Minibinder variants against small, acid-soluble spore protein H

The target was small, acid-soluble spore protein H from Bacillales.

Target sequence: MNTQRAKEIAESPRMIHVTYNGMPIFIQHVDEEQDMARIYPLDNPEHEQEVPVRQLKEENKEHF

Starting binder sequence: SAVRILKRFFRGMSEEEGIRVFRKLVRLAGLYPKAFKRELRERLPDLSEEEVEEVLEVLRSAYDYLAERYDEDGMVRQMEELFREIMAQ

Co-folded model of the target and the binder:
């Protein structure tokens, strides 16, 4: 996804599902200047990492 | 009390930011409790395990109640109303 969309997701009143390499993640912060996101797996939140925003995939499934 | 802890969590946030973050916290409490505890402790690192579990249970119960009774749009509105009610106490 692009960085503007990642920011919209992070600020959304809804839980929009995002994956990184197929793994469901939480977007904790989006760095617009570097096009990077700080993320962690939803079921393993101690494994935080920074990844390029373009490698995140929006799953268009509400209510997950 | 969970209300006092929550008011501490949102201290210094605008109302609009608080509502957005609160909705995320409620959904995490209901769906991903490990992520909820991570977010709570990151902002309030001094909380005991008992305090973390207390806030988790209150918000998880709120999530379950809302999810059983409202569609997605209703949940969004009810979470905003709940936040305002908590902050007004």

All structures and binding effects described here were inferred by computation, and none was measured.

The first mutant, R38K in binder helix 3, ranked higher than the starting design. Lysine gave up arginine's hydrogen bond to target Q28 but kept the packing against Y40 and P45, the hydrogen bond to the P45 backbone and the salt bridge with E48. It also packed against E48, while binder E39 gained contact with target F26, so the slimmer cation may have fitted better. This mutant became the baseline.

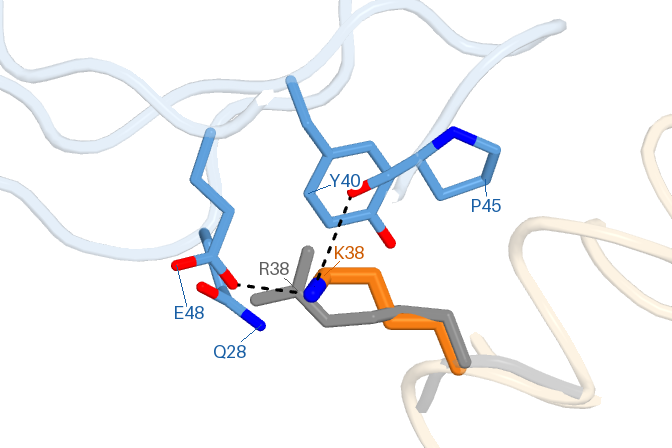
R38K with target Q28, Y40, P45 and E48, showing the old side chain in gray, the new one in orange and target residues in blue. Only one of the repeated predictions is pictured each time, with dashes for its possible hydrogen bonds; a bond that most other predictions lack is treated as absent in the text.

Combining E39Q in helix 3 with D73S and V76L in helix 5 greatly reduced predicted binding. In the baseline, E39 hydrogen-bonded to target Q28 and Y40, D73 formed a salt bridge with target R14, and V76 rested on target P13. The mutant could not be placed reliably on the target, and no single substitution could be blamed. All three were dropped.

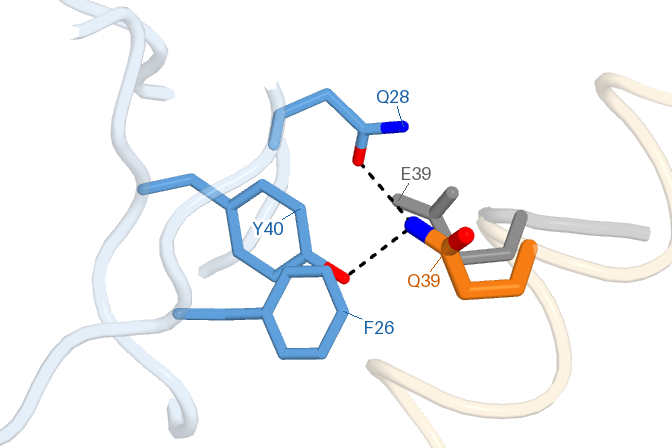
E39Q with target F26, Q28 and Y40.

V76L alone ranked lower and was not kept. Leucine only grazed target P13 and R14, and binder K24 lost a hydrogen bond to the R14 backbone. Gains elsewhere, including a salt bridge from binder E72 to R14, apparently did not offset the looser fit.

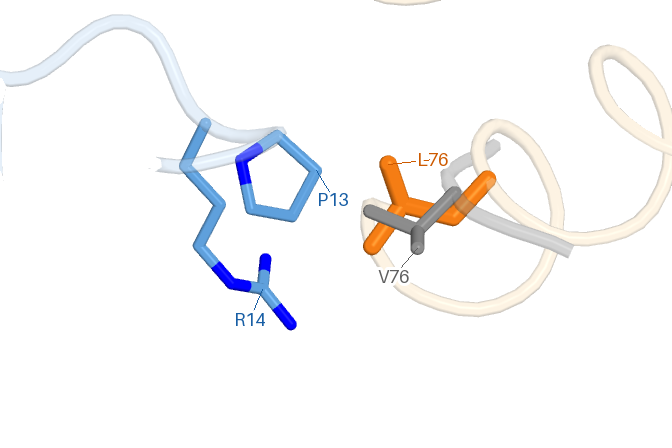
V76L with target P13 and R14.

R23A, in helix 2, was predicted to bind better and joined the baseline. Alanine still lay against target P13. Binder R20 gained a hydrogen bond to the target backbone at E11, binder K24 traded one at R14 for one at A10, and binder Y32 reached target M15. Removing the long side chain may have let the helix settle closer.

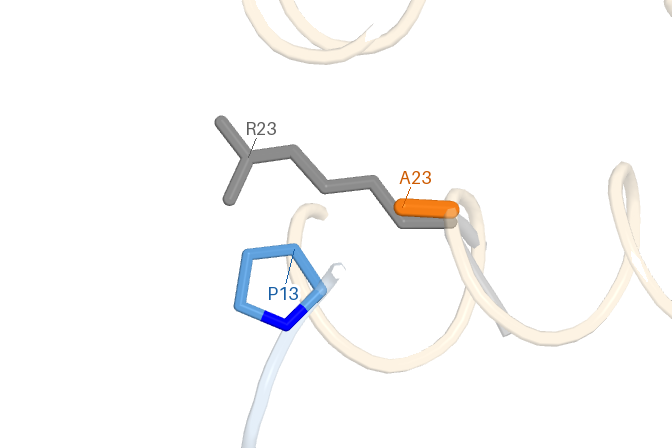
R23A with target P13.

Predicted binding was much weaker with A35V in helix 3. Alanine had touched only target Y40, whereas valine also reached F26, L42 and P45. However, binder E39 lost its packing against target Y40 and binder V76 lost target P13, suggesting that the added bulk shifted the binder. Alanine stayed.

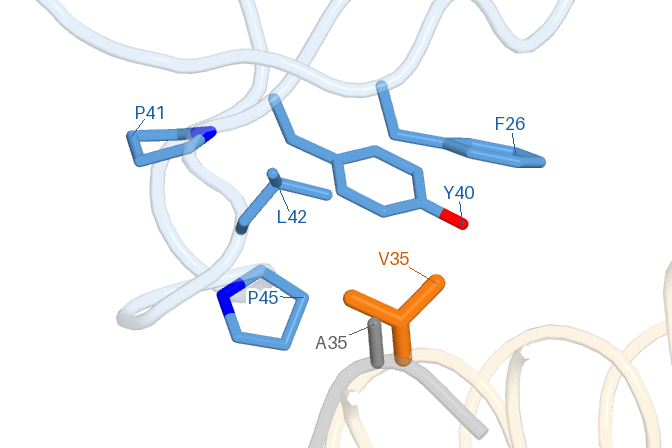
A35V with target F26, Y40, P41, L42 and P45.

The A23V mutant ranked far below the baseline and was set aside. Both residues contacted target P13, so the contacts did not explain the drop. Alanine had now outranked arginine and valine here, consistent with a preference for a small, helix-favoring residue.

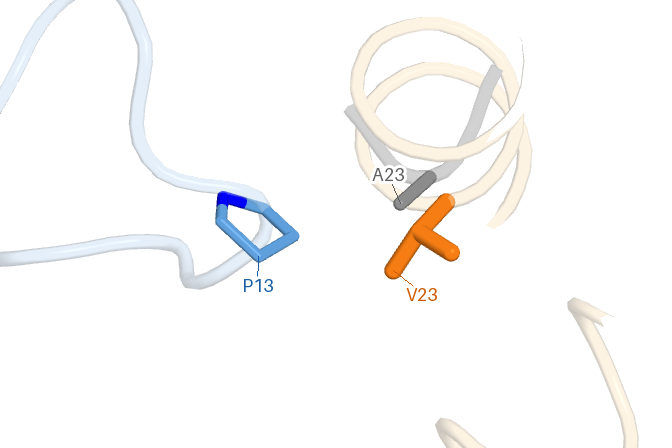
A23V with target P13.

E42K, a charge reversal in helix 3, was predicted to bind far worse. Glutamate had hydrogen-bonded to target Q28 despite lying near the acidic E48. Lysine lost that bond and met a like charge of its own, the target's R38, while binder Y32 lost contact with target M15. The missing bond and new repulsion probably both contributed, and E42 was retained.

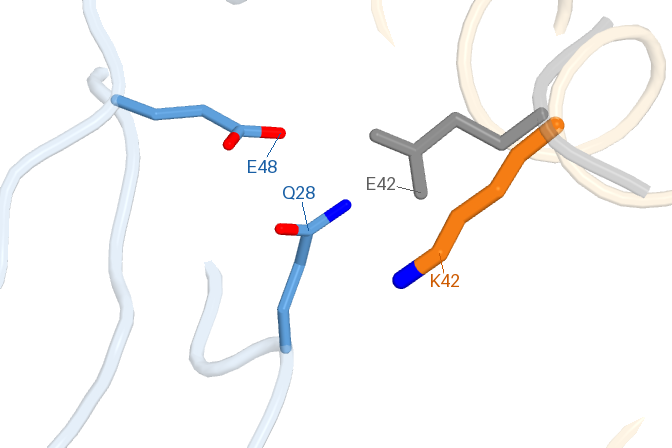
E42K with target Q28 and E48.

With D73H in helix 5, predicted binding was sharply reduced. The salt bridge to target R14 became a hydrogen bond. A mostly neutral histidine was presumably a poorer partner for arginine than a carboxylate, and the baseline kept D73.

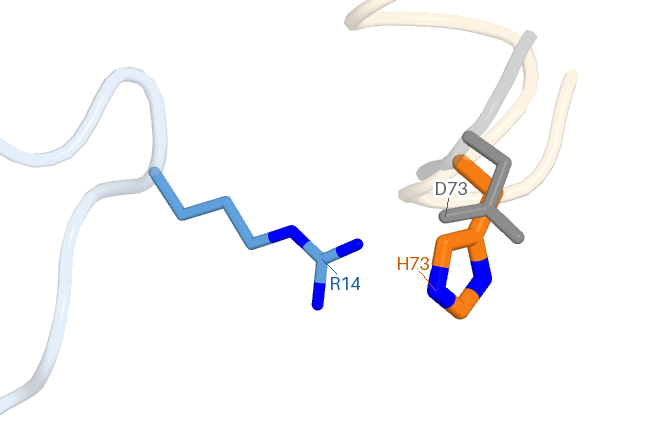
D73H with target R14.

Y32I, in the loop between helices 2 and 3, ranked much lower and was discarded. Tyrosine had rested against target M15 and L42. The shorter, branched isoleucine may have been unable to span them, but there was no dependable model of the complex to show this.

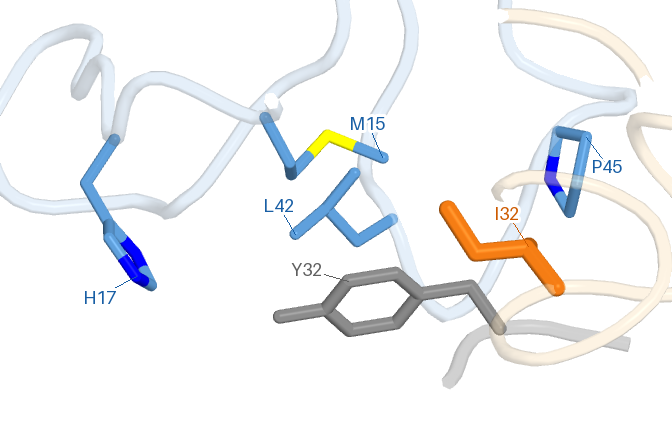
Y32I with target M15, H17, L42 and P45.

The E39F substitution made predicted binding far weaker. Glutamate had packed against target F26 and Y40 and hydrogen-bonded to Q28 and Y40. The mutant's placement was uncertain, but phenylalanine cannot form those bonds, which suggested that this site needed a polar partner despite its aromatic rings. E39 remained.

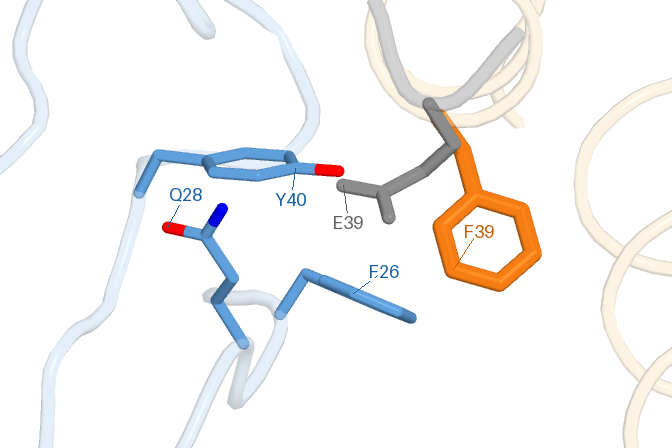
E39F with target F26, Q28 and Y40.

L28M, in helix 2, ranked far lower and was not adopted. Methionine contacted target M15 and F26 just as leucine had, leaving the result unexplained by the contacts. Ordering a more flexible side chain was one possible cost.

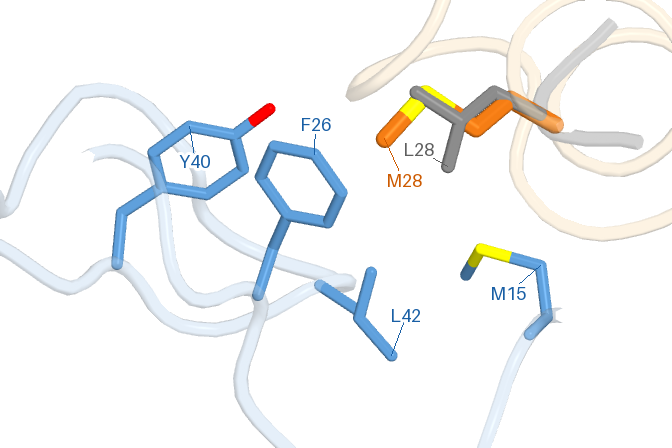
L28M with target M15, F26, Y40 and L42.

Predicted binding improved with R27Q in helix 2. Glutamine kept the hydrogen bond to the target P13 backbone and the packing against M15, lost contact with R14, and added a hydrogen bond to the M15 backbone. Binder R20 also came to rest on P13. An amide can both donate and accept hydrogen bonds, which likely suited this loop, and removing a positive charge beside R14 may have helped. Q27 was carried forward.

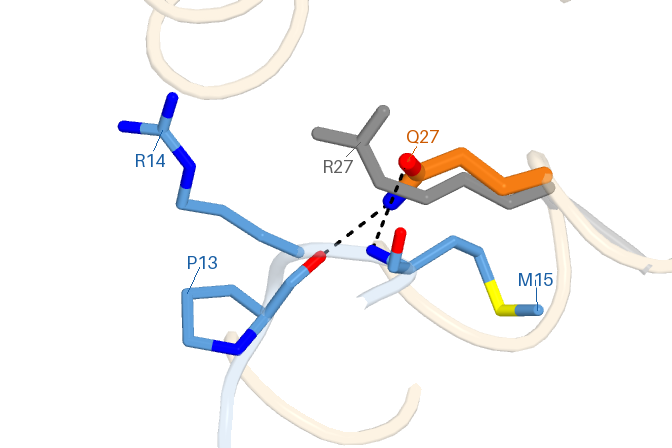
R27Q with target P13, R14 and M15.

K24Q, also in helix 2, left predicted binding essentially unchanged. Glutamine preserved the hydrogen bonds to the target backbone at A10 and S12 but lost the one at I9, along with packing against R14, M15 and F26. Those contacts seemed to offer little net benefit. The baseline kept K24.

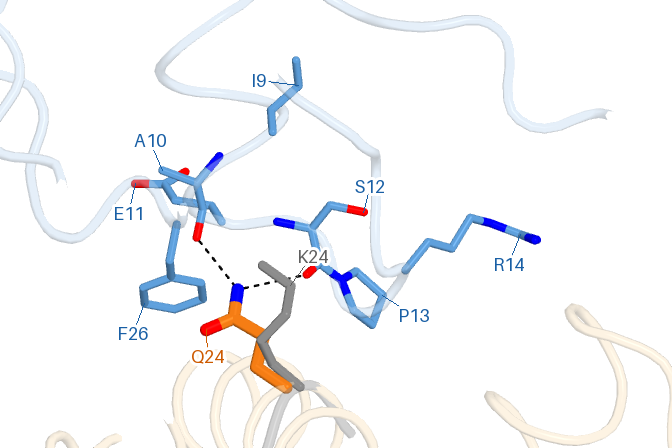
K24Q with target I9 through R14 and F26.

The triple mutant L28F, K38E and E39H was predicted to bind much worse and was dropped. It enlarged the residue facing target M15 and F26, put an acid where lysine had paired with target E48, and removed the carboxylate bonded to target Q28 and Y40. Any of these could have hurt, but they were not tested separately and no reliable bound structure emerged.

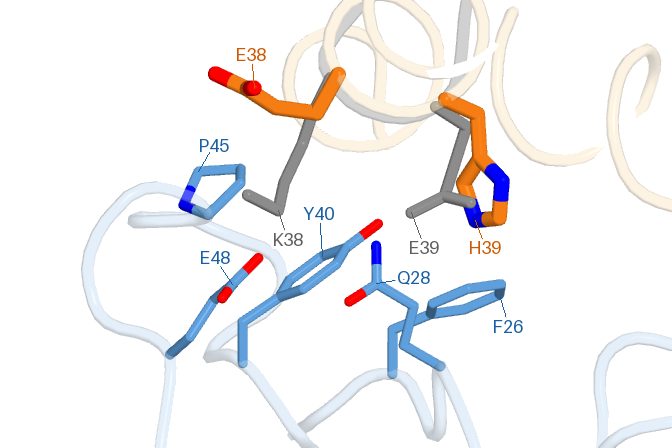
K38E and E39H laid onto the earlier design's pose, with target F26, Q28, Y40, P45 and E48.

Together, K34R in helix 3 and E72Y and V76I in helix 5 ranked higher, and all three entered the baseline. R34 lay against target P45, as lysine had. Y72 exchanged glutamate's salt bridges with target R14 and K61 for packing against R14 and a hydrogen bond to the M15 backbone. I76 kept contact with target P13 and added R14, while binder Y32 gained target F64. Fuller coverage of the P13 to M15 loop was a plausible cause, though no one substitution could be credited.

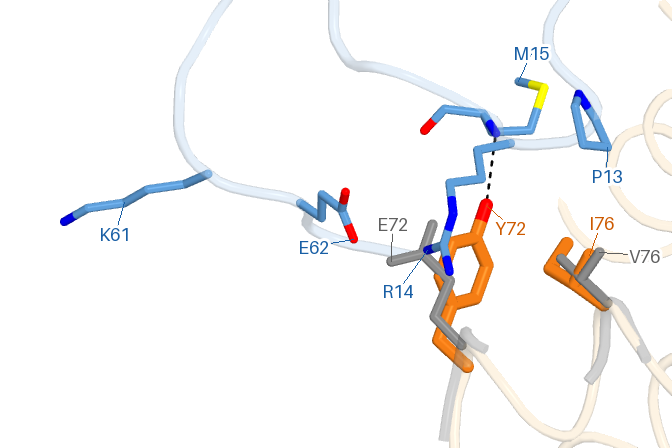
E72Y and V76I with target P13, R14, M15, K61 and E62.

K24M ranked about level with the baseline and was not taken up. Methionine lost the hydrogen bonds to the target backbone at I9, A10 and S12 and the contact with R14, lying against M15 and F26. Nonpolar packing may have compensated, and as with K24Q, the positive charge appeared dispensable.

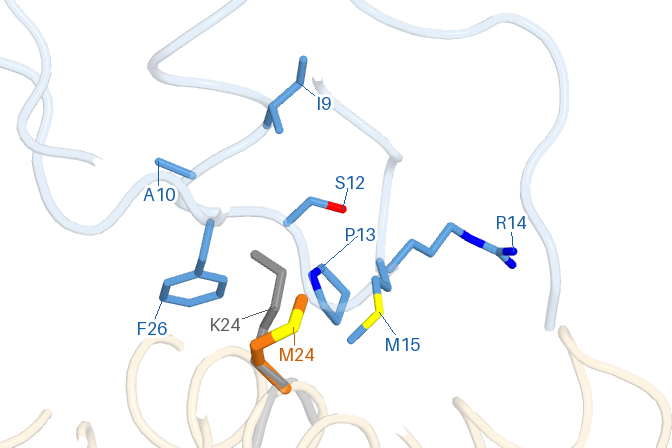
K24M with target I9, A10, S12, P13, R14, M15 and F26.

R20K, in helix 2, made no appreciable difference to predicted binding. Lysine stayed against target P13 but lost the hydrogen bond to the E11 backbone, and binder Y32 lost contact with target F64. Neither interaction seemed essential, and R20 was left in place.

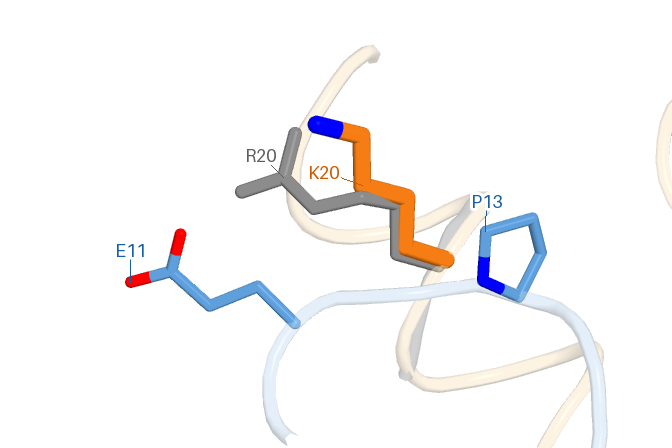
R20K with target E11 and P13.

The best design overall carried R23A, R27Q, K34R, R38K, E72Y and V76I. It ranked far higher than the start, and its interface was predicted with confidence.

Final binder sequence: SAVRILKRFFRGMSEEEGIRVFAKLVQLAGLYPRAFKKELRERLPDLSEEEVEEVLEVLRSAYDYLAERYDYDGMIRQMEELFREIMAQ

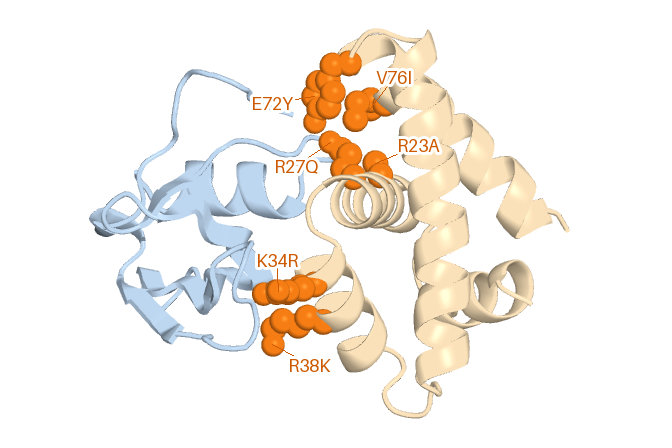
The whole final complex, with the target in pale blue, the binder in pale orange and side chains that differ from the start as orange spheres.

Overall, the predictions favored a binder that covered two target patches. At the target's P13 to M15 loop, they preferred a small alanine at binder position 23, a glutamine able to bond to the backbone at 27, and an aspartate at 73 to pair with target R14. Binder Y72 and I76 were favored as a set with R34. Between the patches, binder L28 and Y32 supplied nonpolar and aromatic packing over target M15, F26 and L42. At the second patch, formed by target F26, Q28, Y40, P45 and E48, the predictions favored alanine at binder position 35, lysine at 38 and hydrogen-bonding glutamates at 39 and 42.

Binder positions 20 and 24 tolerated the replacements tried. The predictions argued against added bulk at 23 or 35, phenylalanine at 39, lysine at 42, histidine at 73 and isoleucine at 32. Even the conservative L28M and V76L reduced predicted binding, suggesting that the nonpolar contacts with this target depended on side-chain shape as well as hydrophobicity.